Engineer: Which surface of the target, a Propionibacterium acylphosphatase, does this nanobody cover? Here are the starting sequences.

Target: MTRTMNGMATHTALKVTVHGRVQGVGFRWECSMRARELGISGWVRNRADGCVEAHFEGDRPALDQMLEWVHEGPGYASVTAVDVDLVPAEGMRSFSVE

Nanobody: QVQLQQSGGGLVQAGGSLRLSCAASGRTRRINIMGWFRQAPGKEREFVGGIRRIFGDITYADSVRGRFTISRDDAKATVYLQMNSLKPEDTAVYYCATATGPRISSNAEDYDIWGQGTQVTVSS

Here is the predicted structure of the unmutated complex.
Amino acid sequence: MTRTMNGMATHTALKVTVHGRVQGVGFRWECSMRARELGISGWVRNRADGCVEAHFEGDRPALDQMLEWVHEGPGYASVTAVDVDLVPAEGMRSFSVE
Amino acid sequence: QVQLQQSGGGLVQAGGSLRLSCAASGRTRRINIMGWFRQAPGKEREFVGGIRRIFGDITYADSVRGRFTISRDDAKATVYLQMNSLKPEDTAVYYCATATGPRISSNAEDYDIWGQGTQVTVSS
């Protein structure tokens, strides 16, 4: 489900900030694996304040599944909040861990 | 942090209409879901419908689909419940609530912040 319906764009971009015990628990690696499985492009990084920050570009169904995963995280993570914003798509073609 | 202020409600004849409002203030960007619930006397709190902030998609309970409409005004950080073709069975206290989860949930336990409630009474 990757193309425009009724003239609407098929790809959306989200900026996501994950709060909690989310660094040092494999979050970025598993995030990248899940994003690639879903066909999502973008990036994920650790922030100095302890959050994990990500940019996701993909179609709506893929982003829905990605958000479901991000709220849970890997098994040792403890996600306490997830901030999500729509941002302009950058046309990214791969997913990188930064 | 986030506060919800409800308005609207009251007494209306069957077949009539009412509009409920739920205004959010505070750090509203953390809100992902705005939901409407209702509770009739002696019954459990029942999901009515909800809207997801990021995509604007809306879900309704089957009992109200086609009669109730959820809308929002982003400038006022306010969500509305337009209730048309009201029935005596719609009599309840209506609550708005917010959640930070990824999807609209029909389970009241998934909602963190609740409005004060607004009585709606539909006379036959």

Analyst: It covers a helix and the neighboring strands. The target's helix presents R60, D64, L67, E68 and H71, while the strands offer L14 and the stretch from T80 to L86. Numbering is sequential along each chain, with no antibody scheme. All structures and binding changes here are computed, and none is confirmed by measurement.

Engineer: What does the first round, R30P/T100N, do?

Analyst: It ranks better and becomes the parent sequence. In CDR1, P30 gives up arginine's salt bridge with target D83. In CDR3, N100 trades a backbone hydrogen bond to target H71 for hydrogen bonds to the backbone of T80 and V82, and rests against A81. Binder R53 also gains a salt bridge with target D85. An amide suits exposed strand backbone, though neither swap is isolated.

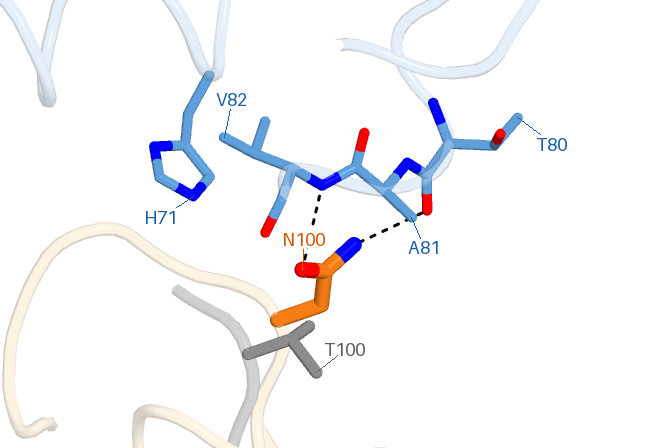
T100N beside target H71, T80, A81 and V82, with the old side chain gray, the new one orange and the target's residues blue. Only one of the repeated predictions is pictured each time, with dashes for its possible hydrogen bonds; the discussion ignores those that don't recur across predictions.

Engineer: And F55L, in CDR2?

Analyst: Computed binding goes down sharply. Phenylalanine lies against target L14 and R60. Leucine keeps R60, adding a backbone hydrogen bond to it, but loses L14. The larger ring probably spans helix and strand in a way leucine cannot.

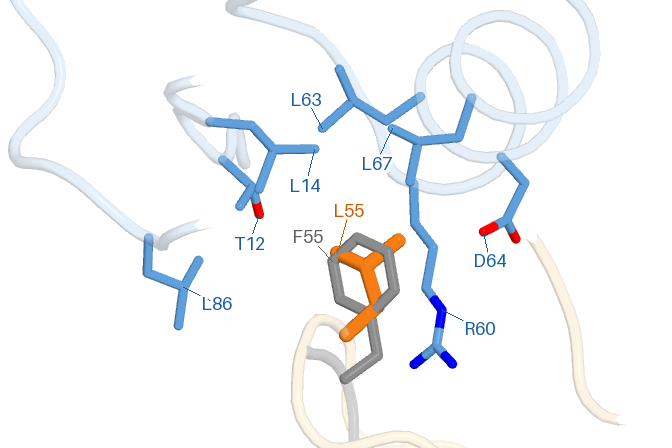
F55L among target L14, R60, L63 and L86.

Engineer: How about F55I?

Analyst: It ranks far worse, with no reliable placement on the target. Hydrophobicity alone seems insufficient to replace the ring against target L14 and R60.

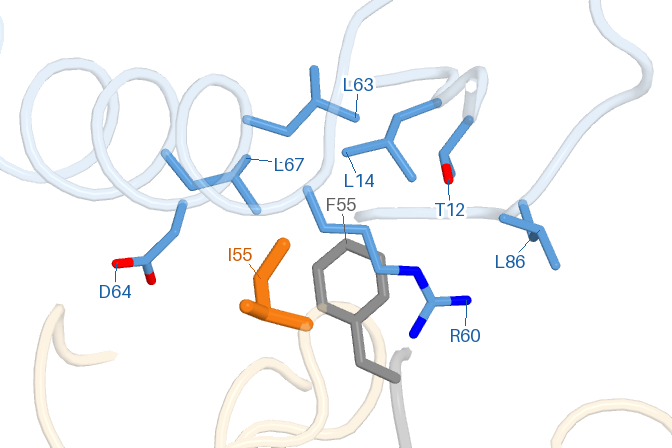
F55I near target L14, R60 and L86.

Engineer: What happens with R29Y/F55V/G101Y/P102Y?

Analyst: Computed binding goes down steeply, and the pose is uncertain. In the parent sequence, R29 pairs with target D83, G101 grazes H71, and P102 sits against L67, E68 and H71. Losing F55 is a plausible cause, but the other swaps may contribute.

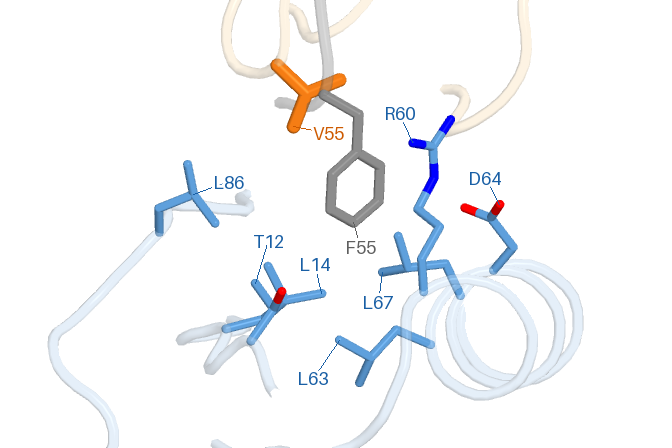
F55V laid onto the earlier design's pose, near target L14 and R60.

Engineer: What about G101H?

Analyst: The ranking is about level, so the parent sequence stays. Like glycine, histidine only brushes target H71, and its ring adds no evident contact.

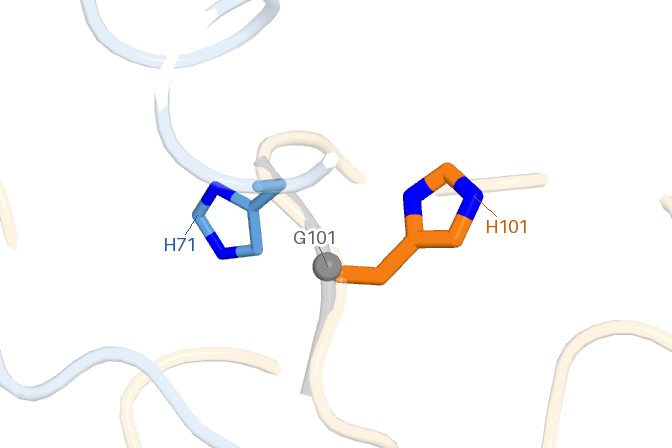
G101H beside target H71.

Engineer: And N32E, in CDR1?

Analyst: Computed binding holds about steady, and the swap is not kept. Glutamate loses asparagine's contact with target V84, and binder N100 loses its bond to target T80. Neither contact appears essential.

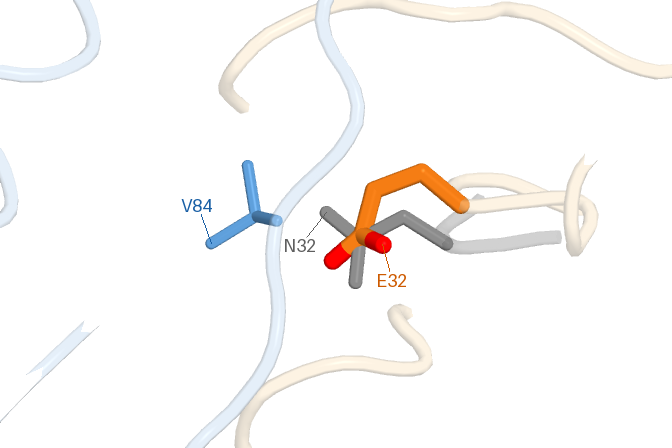
N32E near target V84.

Engineer: How does I54L/D57Y fare?

Analyst: It ranks about the same and is set aside. L54 keeps target L14, V84 and L86 but leaves D85. Y57 exchanges a salt bridge with target R60 for packing and a hydrogen bond with D64. Binder F55 also reaches D64, R52 no longer sits near R60's like charge, and P102 loses L67. Gains and losses may cancel.

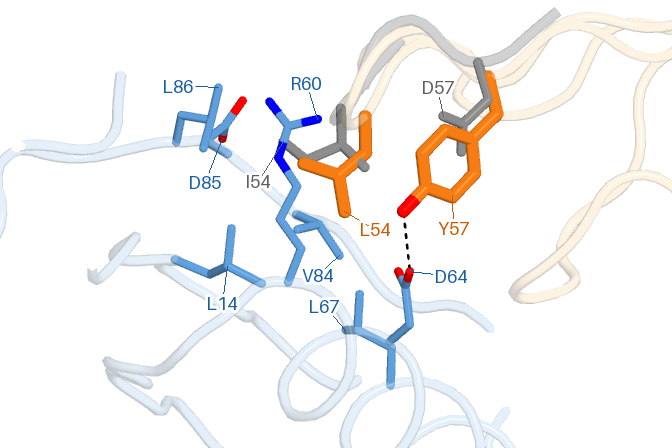
I54L/D57Y with target L14, R60, D64, V84, D85 and L86.

Engineer: What comes of M34I/I54V/I58K/G101L?

Analyst: Computed binding goes up, making this the parent sequence. The smaller V54 keeps target V84, D85 and L86 while releasing L14. L101's backbone now hydrogen-bonds to target H71, and binder N100 bonds to H71 too. Positions 34 and 58 have no lasting target contact before or after. Better seating at H71 could explain the gain, but no single swap can be credited.

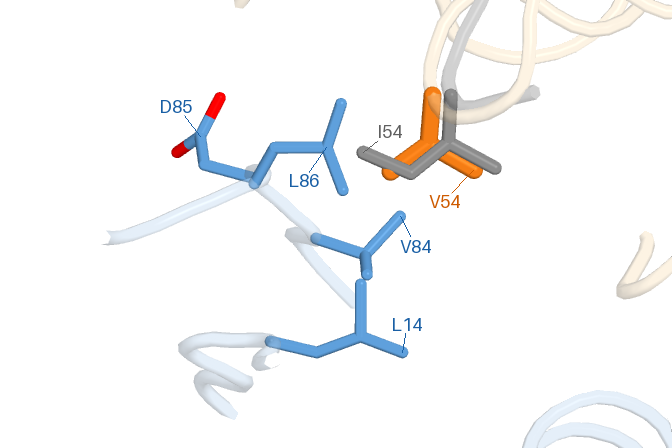
I54V beside target L14, V84, D85 and L86.

Engineer: And R53D/P102L?

Analyst: That ranks far worse. Binder R53 hydrogen-bonds to the backbone of target V84 and pairs with D85; aspartate does neither and brings negative charge toward an acidic strand. L102 retains proline's partners, but binder N100 and L101 lose their H71 bonds, and V54 loses D85. New CDR1 contacts with target H19, D83 and V84 apparently fail to compensate.

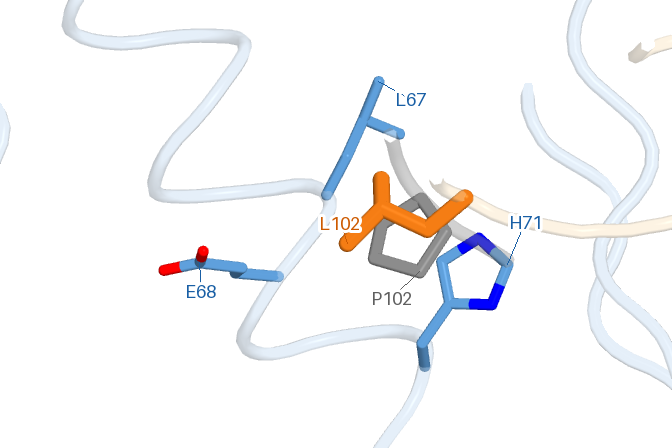
P102L against target L67, E68 and H71.

Engineer: What does R53P do by itself?

Analyst: Computed binding goes down. Proline loses arginine's hold on target V84 and D85, and the H71 bonds again disappear, while binder P30 settles against target D83 through D85. This suggests R53 helps position the nanobody beyond its own loop.

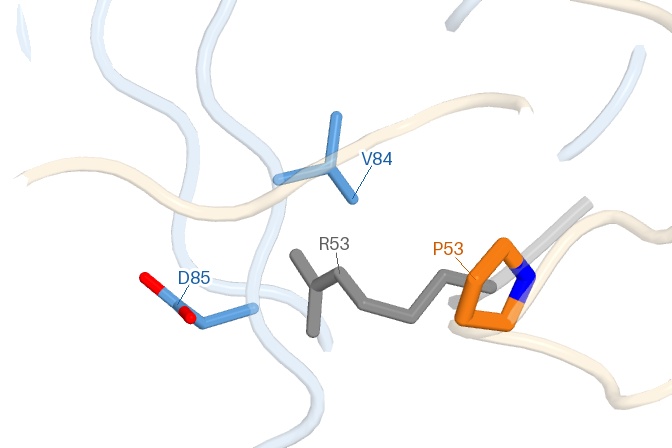
R53P near target V84 and D85.

Engineer: How about R53K/V54Y/D57E/N100I?

Analyst: It ranks much worse, without a dependable pose. The charges are conserved, but their shapes change opposite target D85 and R60. Tyrosine adds bulk by V84, and isoleucine lacks the amide that bonds to H71 and V82. Their effects cannot be separated.

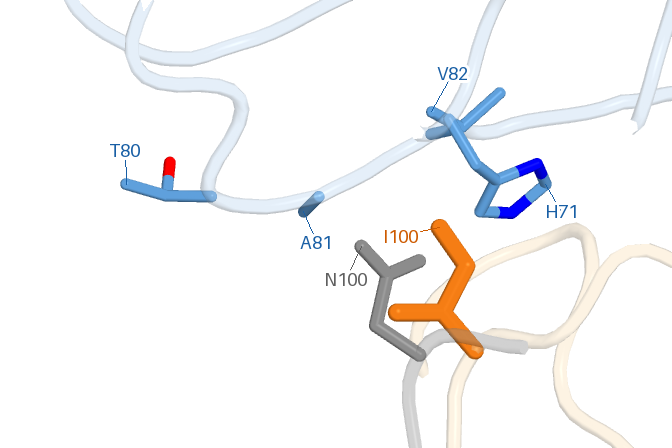
N100I laid onto the earlier design's pose, near target H71, T80, A81 and V82.

Engineer: And G56N, in CDR2?

Analyst: It ranks better and joins the parent sequence. Neither residue makes a steady target contact, so contacts don't explain the gain. Asparagine might favor a useful loop shape next to binder F55.

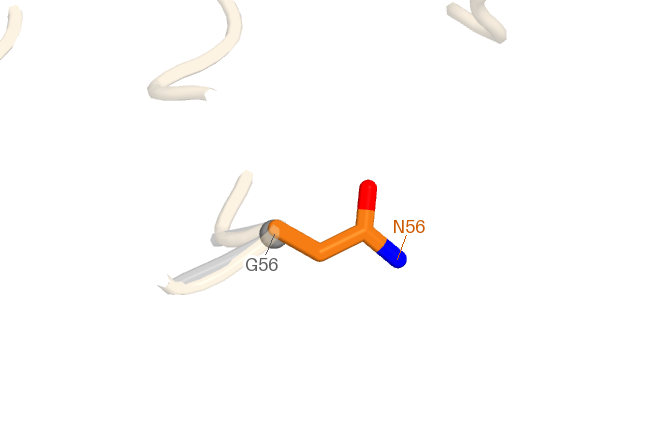
G56N, with no target residue close enough to be drawn.

Engineer: What follows from F55I/L101D?

Analyst: Computed binding goes down a long way, and placement is unreliable. The ring, now against target L14, R60 and L86, is removed, and an acid replaces the leucine whose backbone bonds to H71. F55I is already damaging alone, so this says little about L101D.

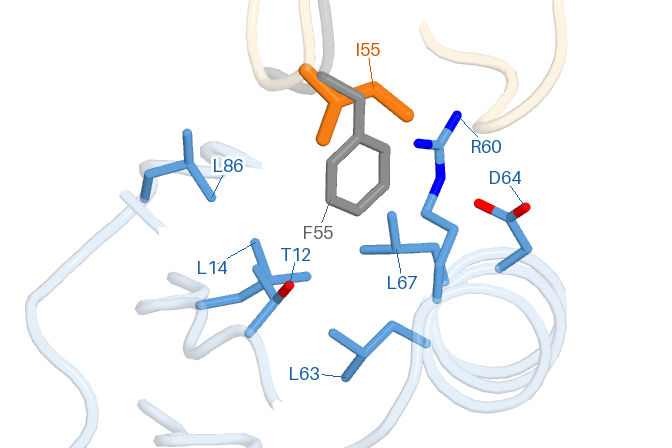
F55I laid onto the earlier design's pose, near target L14, R60 and L86.

Engineer: What about A108P, in CDR3?

Analyst: The ranking hardly moves, and alanine stays. Neither residue engages the target, and proline's rigidity brings no apparent benefit.

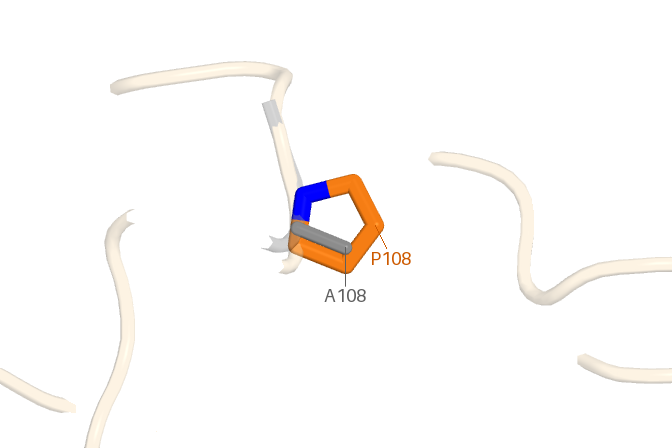
A108P, with no target residue near enough to be drawn.

Engineer: And R52L, in CDR2?

Analyst: Computed binding is essentially unchanged, so arginine remains. It pairs with target D64 but sits near the positive R60, which leucine merely grazes. Removing an attraction and a repulsion together may even out.

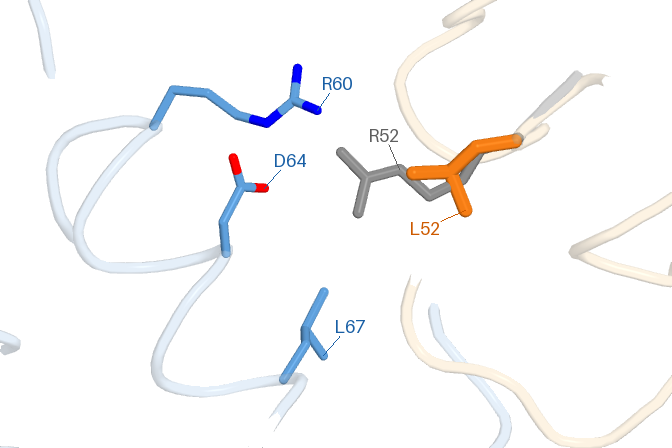
R52L near target R60, D64 and L67.

Engineer: How does R29Y/L101H do?

Analyst: It ranks far worse. Y29 still touches target D83 but cannot keep arginine's salt bridges with D83 and D85. H101 loses the backbone bond to target H71. Histidine there is neutral against glycine in an earlier round, which casts suspicion on the lost charge, but giving up leucine could matter too.

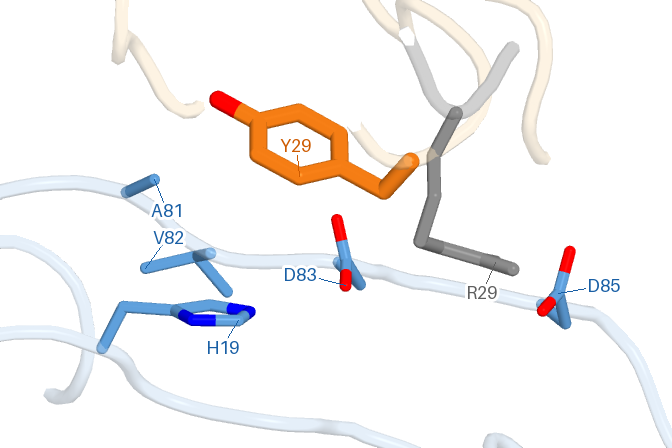
R29Y near target H19, D83 and D85.

Engineer: What about R29Q/F55R/D57R/L101F?

Analyst: Computed binding goes down heavily, with no trustworthy pose. Binder 29 loses its charge by target D83 and D85, 55 loses its ring, and 101 grows by H71. Arginines at 55 and 57 would also face target R60, the aspartate's partner, so repulsion may contribute.

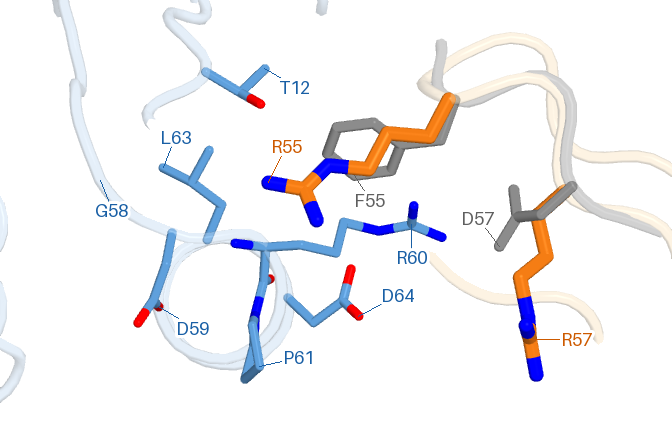
F55R/D57R laid onto the earlier design's pose, near target D59, R60 and D64.

Engineer: And N100I/P102N?

Analyst: It ranks much worse. I100 touches target H71, V79 and T80 but loses A81 and the bond to V82's backbone. N102 keeps proline's partners and adds hydrogen bonds to target E68 and the backbone of D64, while binder R103 stops packing against E68. The new bonds may not repay losing the amide at 100 or proline's rigidity.

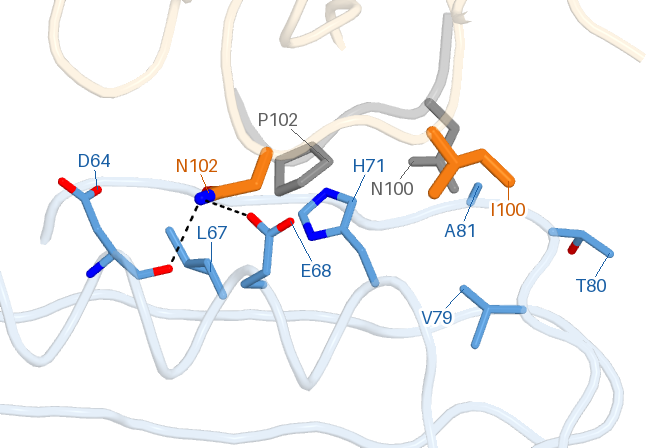
N100I/P102N with target D64, L67, E68, H71, V79, T80 and A81.

Engineer: Which design is best overall?

Analyst: The parent sequence carrying R30P/M34I/I54V/G56N/I58K/T100N/G101L. It ranks far better than the start, and its predicted interface is confident.

Final nanobody: QVQLQQSGGGLVQAGGSLRLSCAASGRTRPINIIGWFRQAPGKEREFVGGIRRVFNDKTYADSVRGRFTISRDDAKATVYLQMNSLKPEDTAVYYCATANLPRISSNAEDYDIWGQGTQVTVSS

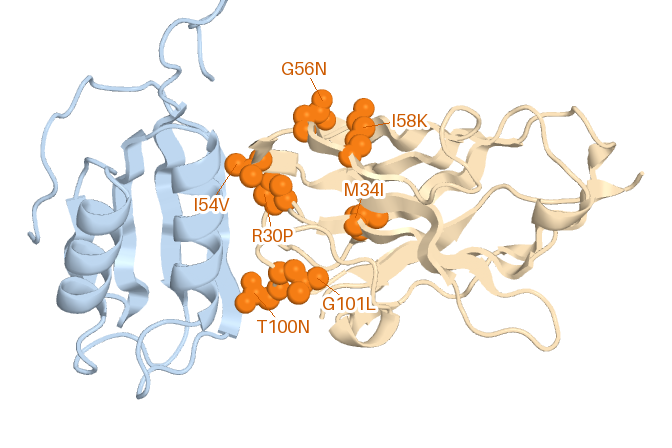
The final complex, with the target pale blue, the binder pale orange and side chains that differ from the start as orange spheres.

Engineer: So what does this target want from a binder?

Analyst: The predictions most clearly favor phenylalanine at binder 55, against target L14, R60 and L86, and arginine at 53, holding V84's backbone and D85. With support only from combined swaps, they favor arginine at 29 for D83 and D85, a modest hydrophobic residue at 54 by V84, asparagine at 100 for V82's backbone, leucine at 101 by H71, and proline at 102 against the helix. Asparagine at 56 helps without steady contact. Binder D57 and R103 complement target R60 and E68, though their necessity is unproven, while 32, 52 and 108 tolerate the swaps tried.

The predictions argue against replacing the ring at 55 with an aliphatic side chain or putting proline at 53. More tentatively, they discourage removing positive charge opposite the acidic strand, crowding it around target R60, or trading the amide at 100 for isoleucine.